The surface this nanobody covers on small ribosomal subunit protein uS19 runs from an exposed stretch of β-strand, across a helical patch of greasy and acidic side chains, to a loop near the C-terminus. Every structure here is modeled, and every verdict on binding is a prediction drawn from the modeled interface, with nothing measured.

The target sequence is: MPRSVKKGPFYDNHLLVKVLKQKDLKNKKVIKTWSRRSTILPQFRGNTFAVYNGRVHIPVYINEDMVGHKLGEFSPTRTYRGHDKKDKKIQKK

The starting nanobody is: QVQLQESGGGLVQPGGSLRLSCAASGFTGTFPQDSWVRQAPGEGREWVSVINKDGSYRYYVDSVKGRFTIARDNVKNTLYLLMDSLKSDDTAVYYCAKLAILPRGRARMYWGQGTQVTVSS

Predicted complex (target, then binder):
């Protein structure tokens, strides 16, 4: 099996196409997407993706630390408050 | 534990200005990306503005462009939103949201409790 036909590239190709299309632009447009499963490629750096979280599209600016992660990791639906963990269930109903 | 505390909200007349602050404590790493998010009564959450860690990238939703300015101070671990020319449509609870990369590279977004901004004549 050729490696180039391996199923499961973890990114939608149209995202890469949009990134490359604006590669040299100074004022890059935000790329709206529902593709939470797409892997953040090195080429995505410096772009902003508005990533759907089930309710809204969250703007996510791609920096070096995000490469290799999934877009959806940065567009959560859950609120986490480290000071007050009231959304942590008491074992009563 | 990470703690985010917003302040600077209040009641202001149309055309007025406010400066929101969000102080972070209890985190020993960095926040690659910070956001201000608002929620008006009967509406969903709206991402108002985003800033990356060195301030080289800033995003504003169209309804606030030219009126709001996001800034961050990495020394004080504080995020700001300078709001000018406020309108009644800006009335909402404003939340600080900070994106962290945790040990093992996992991402997590932390949220504050929110601060009320009311623009009323």

Residues are numbered sequentially along each chain, without an antibody scheme. At the start, the binder's Q33 in CDR1 hydrogen-bonds to the backbone of target P59 and Y61, and CDR2 packs against the same strand. Binder K53 forms a salt bridge with target D65, while CDR3 lies over target F74, P76 and Y80. Each step makes substitutions in the best binder so far, called the reference, and is compared with it.

What does Y57N/A107P do? Predicted binding is reduced. In the reference, Y57 in CDR2 hydrogen-bonds to target T48 and rests against Y61, while A107 in CDR3 touches target F74. Asparagine gives up the aromatic ring and proline constrains the loop. Either could matter, but the variant has no reliable pose in which to check.

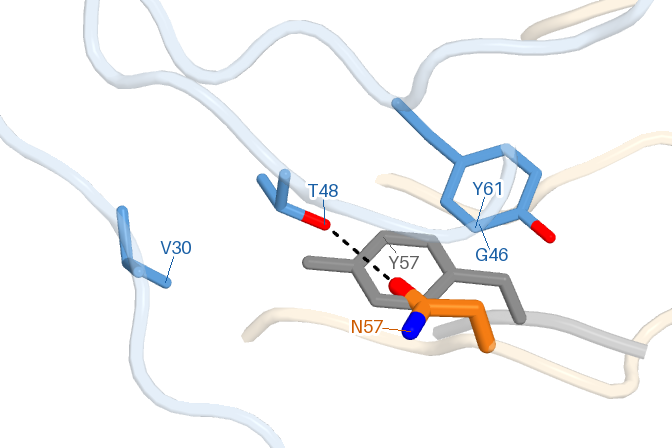
Y57N near target T48 and Y61, with the old side chain in gray, the new one in orange and target residues in blue. Throughout, dashed lines are the polar contacts of just the one model drawn; the text counts only contacts that most of the models share.

How does Y57W/Y59F/R108E fare? Predicted binding is essentially unchanged, so the reference stays. In CDR2, W57 keeps the contacts with target T48 and Y61, and F59 still lies on target P59, suggesting that other rings can do these jobs. In CDR3, E108 loses arginine's contact with target Y80. The pose shifts, and framework R45 drops its hydrogen bond to target T79.

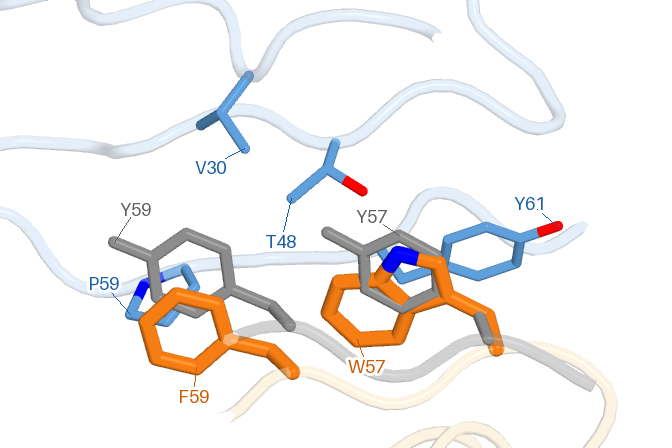
Y57W and Y59F beside target T48, P59 and Y61.

What about Y57N/M109F? Predicted affinity is much lower. The ring at binder position 57 is removed again, and a rigid phenylalanine replaces the flexible CDR3 methionine that lay on target P76. The variant cannot be placed with confidence, so its contacts are unknown.

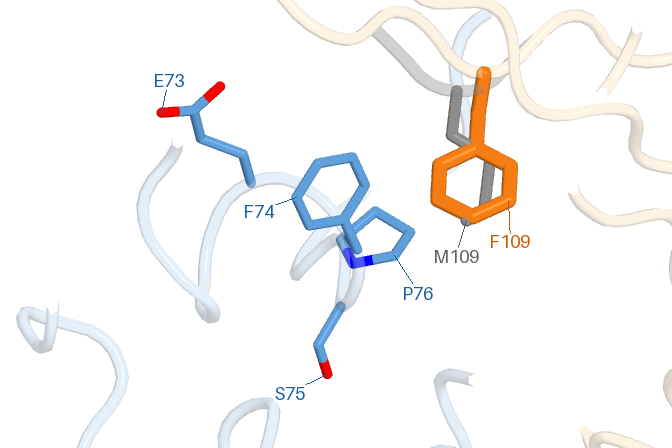
M109F with target F74 and P76.

What happens with Q33R/N52S/L99R? This is expected to be a far weaker binder, and its pose is uncertain. Binder Q33 held the target's strand backbone, N52 leaned on target Y61, and L99 in CDR3 covered target F74. Long, charged arginines may suit neither the backbone site nor the greasy ring.

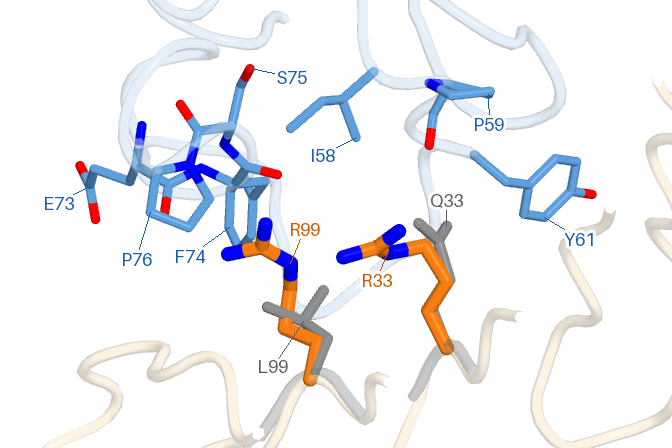
Q33R and L99R, laid onto the earlier design's pose, near target P59, Y61 and F74.

And Q33Y/N52W/A107V? Predicted binding is sharply reduced. Each substitution adds bulk where the binder already meets the target: 33 at the strand backbone, 52 at Y61 and 107 at F74. Crowding is plausible, as is loss of glutamine's hydrogen bonding, but no dependable pose emerges to confirm either.

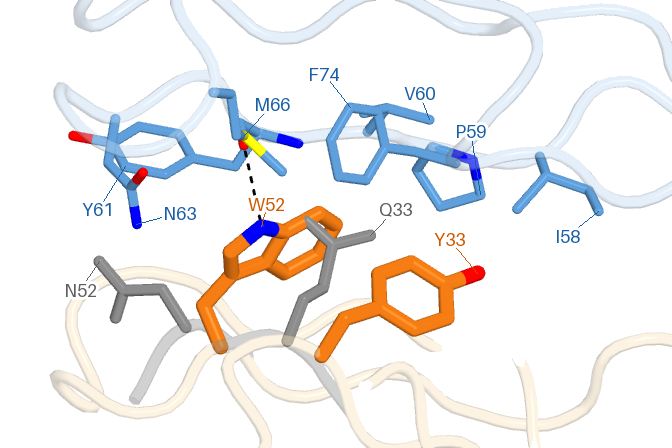
Q33Y and N52W among target P59, Y61 and M66.

Where does K53E/R108Q lead? Predicted affinity is lower, with no clear placement on the target. Glutamate puts a negative charge where the CDR2 lysine paired with target D65, which could turn attraction into repulsion. The arginine that touched target Y80 goes too, so this step cannot separate the effects.

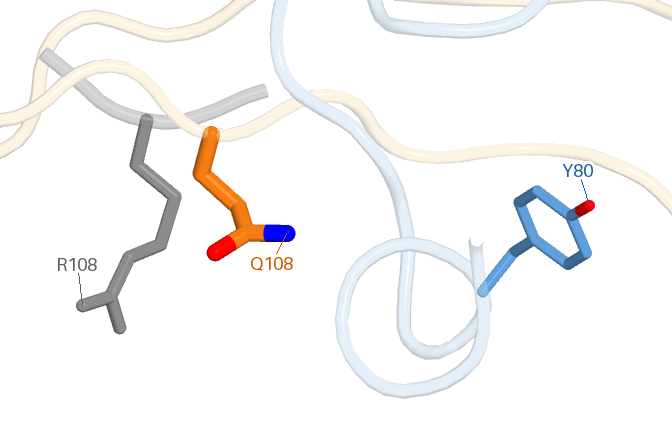
R108Q next to target Y80.

What comes of N52L/L99F/G105S? The variant is expected to bind much more weakly. In the reference, these positions meet target Y61, F74 and H69 respectively, the last through a hydrogen bond from glycine's backbone. Serine may restrict that part of CDR3, or the new hydrophobic side chains may fit poorly. The pose is too uncertain to tell.

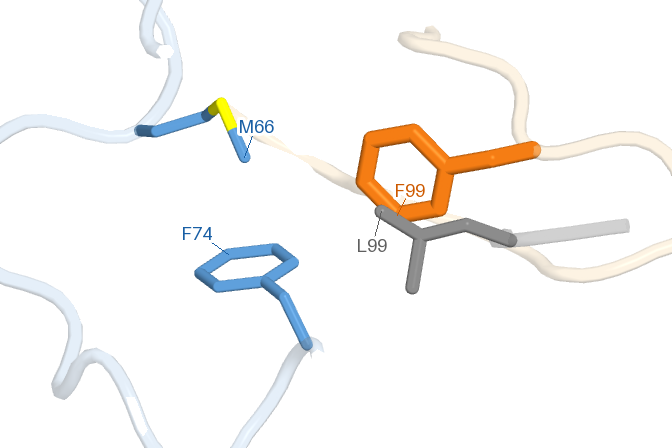
L99F beside target M66 and F74.

How about P32A/V50D/L99F? Predicted binding is greatly reduced, again without a trustworthy pose. P32 in CDR1 only grazed target N63 and D65, whereas V50 in CDR2 sat on target P59. Burying aspartate against that proline would probably be costly, though the larger side chain facing target F74 may also contribute.

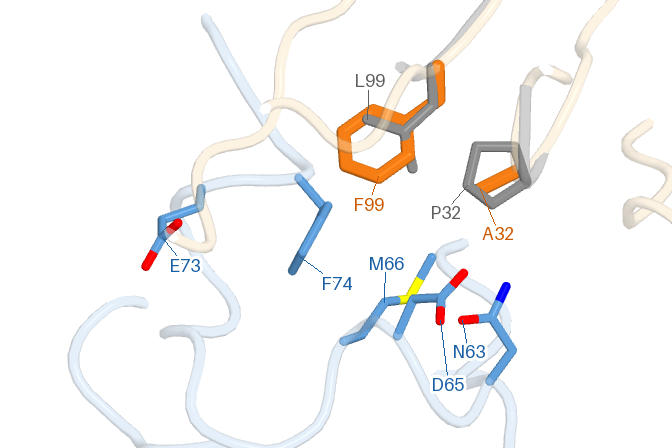
L99F and P32A, laid onto the earlier design's pose, near target N63, D65 and F74.

What is the effect of L99Y/I101Y? Predicted affinity is lower. Both original CDR3 side chains are aliphatic and nestle against target F74. Tyrosines are larger and carry polar tips, so they may not fit around that ring, although their positions cannot be modeled reliably.

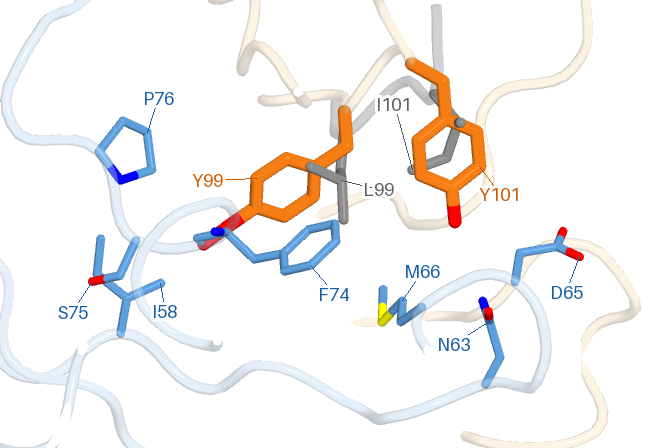
L99Y and I101Y around target M66 and F74.

What does V50I/Y59L/L99N do? Predicted binding is improved, and this becomes the reference. I50 stays on target P59 with a little more hydrophobic bulk, L59 only brushes target T48 and P59, and N99 still meets target F74. The pose shifts, bringing binder P32 onto target M66, while framework R45 loses its hydrogen bond to target T79 and W47 leaves target V56. The gain may reflect this reseating and cannot be assigned to one substitution.

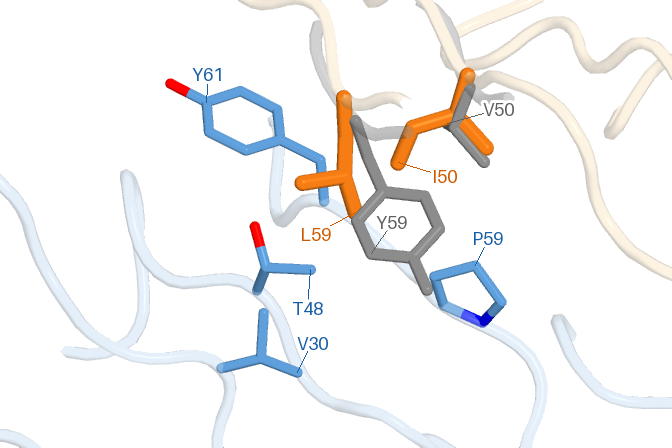
V50I and Y59L with target V30, T48 and P59.

How does R108Q fare alone? Predicted affinity is higher, and the substitution is carried forward. Arginine lay against target Y80, while glutamine has no lasting partner, so the contacts do not explain the gain. The result does point to K53E as the likelier problem in the earlier pairing.

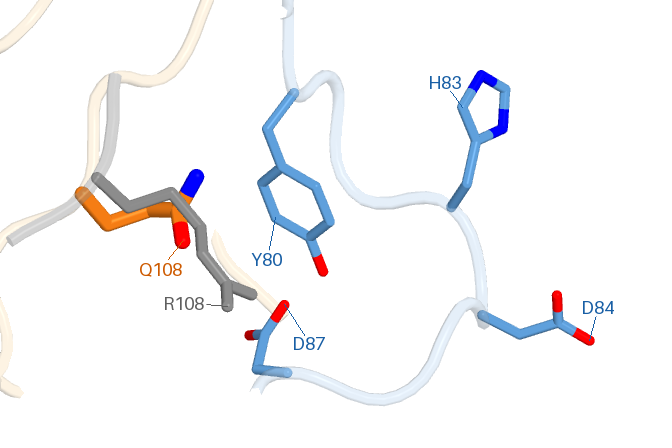
R108Q near target Y80, H83, D84 and D87.

What happens with L59Y/N99F/M109F? This is expected to be a weaker binder. Y59 returns to target P59, F99 reaches target M66 as well as F74, and F109 spans target F74 and P76. The pose shifts and picks up contacts elsewhere, but binder P32 comes off target M66. Extra contacts evidently need not mean a better fit.

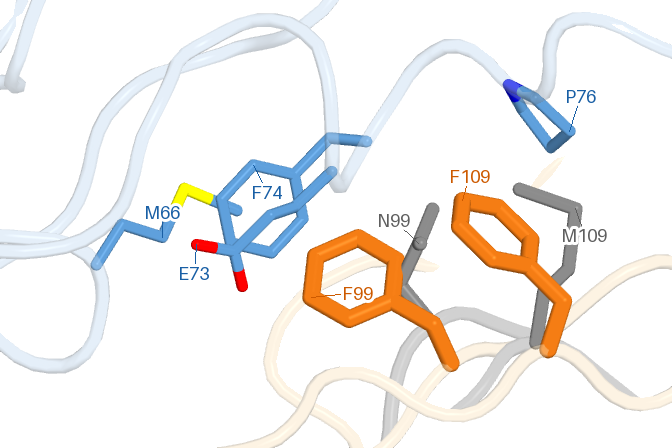
M109F and N99F near target M66, F74 and P76, with the old binder laid onto the new pose.

And M109F by itself? Predicted binding is about the same, so methionine stays. The ring takes over the contact with target P76, while framework W111 slips off target T79. The previous step's loss therefore more likely involves binder positions 59 or 99, or the combination.

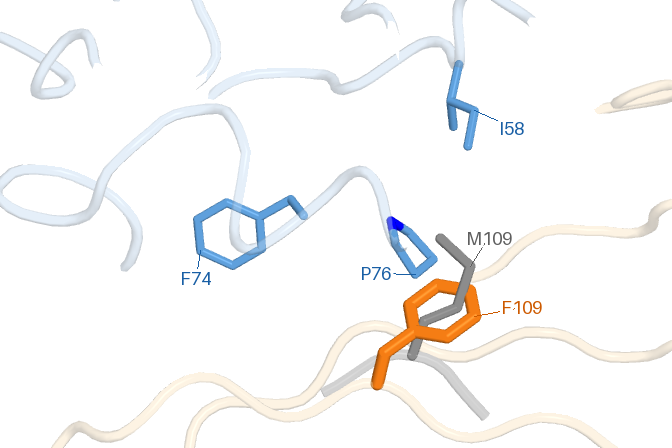
M109F beside target I58, F74 and P76.

What about P32I/Q108F? The result is expected to be a stronger binder and becomes the reference. P32 touched target M66 and made a backbone hydrogen bond to N63. Isoleucine gives up that bond but lies across both M66 and F74, a good chemical match for a branched hydrocarbon. Binder L59 settles on target V30, and N99 leaves target F74. F108, like glutamine, has no stable contact, which makes I32 the likelier contributor, though it is not tested alone.

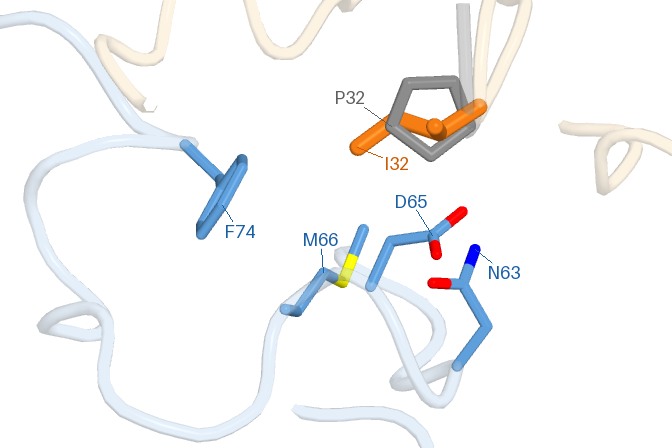
P32I among target N63, D65, M66 and F74.

What does I50H change? Predicted affinity is far lower. Histidine still touches target P59, but the pose moves and binder Q33 loses its hydrogen bond to that residue's backbone. A polar ring seems to fit badly where valine and isoleucine sit comfortably, disturbing the neighboring grip on the strand.

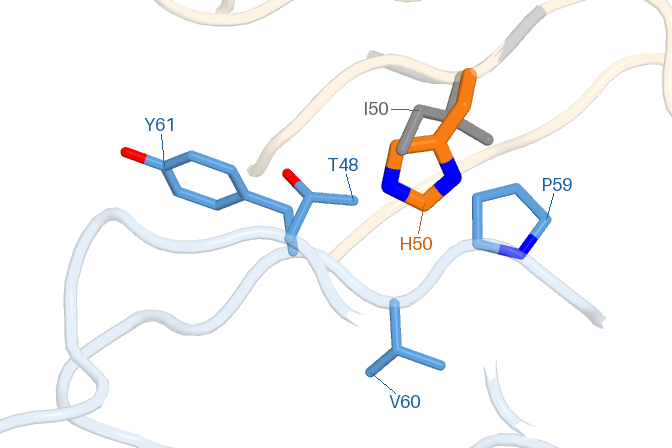
I50H with target T48, P59 and Y61.

Where does I50V/L59Y/A100P lead? Predicted binding is strongly reduced. V50 stays on target P59, and Y59 trades leucine's contact with target V30 for P59. In CDR3, P100 skims target F74, which alanine did not steadily reach. In the shifted pose, CDR3 gains contacts with target Y80 but A107 comes off F74. The reversions, a stiffer loop or both could be responsible.

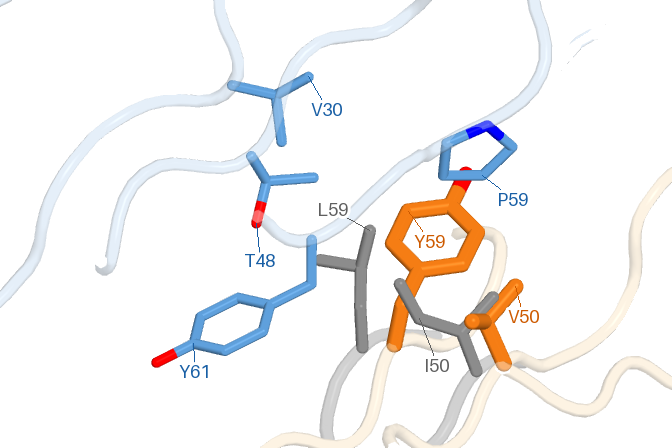
L59Y and I50V near target V30, T48 and P59.

How does I50V/A107P/M109W fare? It is expected to be a much weaker binder. V50 keeps target P59, P107 adds target H69 to E73 and F74, and W109 adds target F74 to P76. However, the binder moves, pulling L59 from target V30 and I101 from target H69. The new local packing may come at the expense of the overall fit.

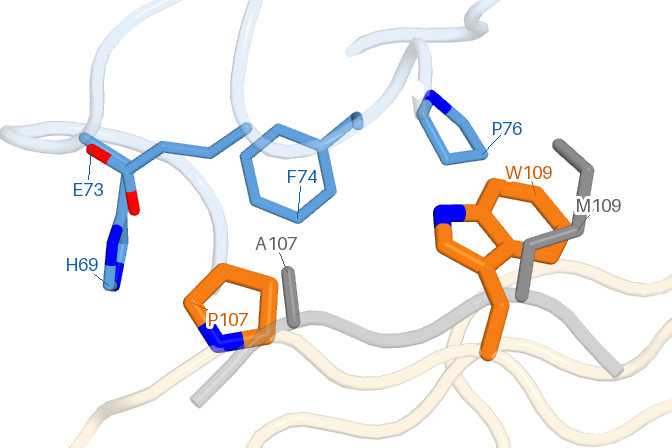
M109W and A107P beside target H69, E73, F74 and P76.

What comes of Q33L/Y57W/I101R? Predicted affinity is much lower, and no reliable pose is found. Leucine's side chain cannot hydrogen-bond to the target strand as glutamine's did, and arginine brings charge and length where I101 fitted against target D65, H69 and F74. W57 preserved tyrosine's contacts earlier, so the other substitutions are the stronger suspects.

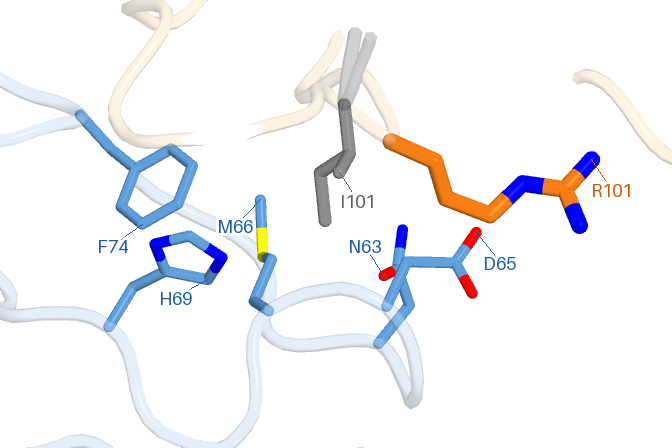
I101R among target D65, H69 and F74.

What is the effect of K53L/Y57E? Predicted binding is greatly reduced. Leucine cannot form the salt bridge with target D65, and glutamate replaces the tyrosine that hydrogen-bonded to target T48 and covered Y61. CDR2 probably loses much of its hold, though the variant's placement is unresolved.

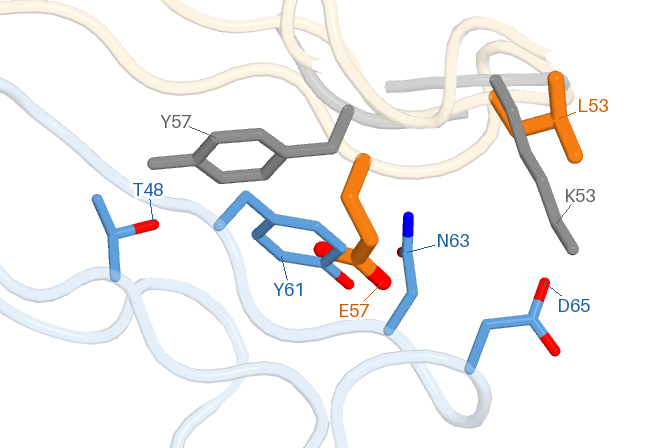
Y57E and K53L near target T48, Y61 and D65.

The best design overall is the reference produced by P32I/Q108F. Relative to the start it carries P32I/V50I/Y59L/L99N/R108F, its predicted affinity is far higher, and its interface is modeled with confidence.

Its sequence is: QVQLQESGGGLVQPGGSLRLSCAASGFTGTFIQDSWVRQAPGEGREWVSIINKDGSYRLYVDSVKGRFTIARDNVKNTLYLLMDSLKSDDTAVYYCAKNAILPRGRAFMYWGQGTQVTVSS

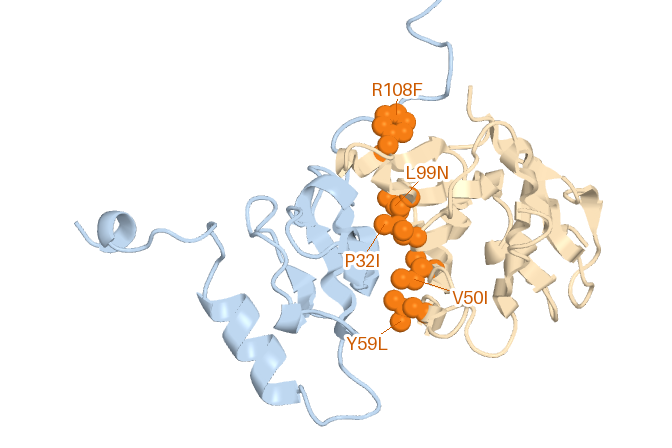
The whole final complex, with the target in pale blue, the binder in pale orange and side chains that differ from the start as orange spheres.

Along the target's strands, the predictions favor glutamine at binder position 33 to hydrogen-bond with the backbone of P59 and Y61, and a branched aliphatic residue at 50 to cover P59 alongside framework W47. They also favor a compact N52 and a hydrogen-bonding aromatic at 57 around target Y61 and T48, with leucine at 59 reaching target V30. At the helical patch, they favor lysine at 53 opposite target D65, and modest hydrophobic side chains (I32, I101, A107 and M109) around target M66, F74 and P76. Binder positions 99 and 108 need no firm contact.

The predictions disfavor polar or charged residues at 50, replacing Q33 or K53, removing the ring at 57, and adding aromatics at 99 and 101 or prolines in CDR3. Most of these warnings come from combined substitutions, so they are less certain than the one against histidine at 50.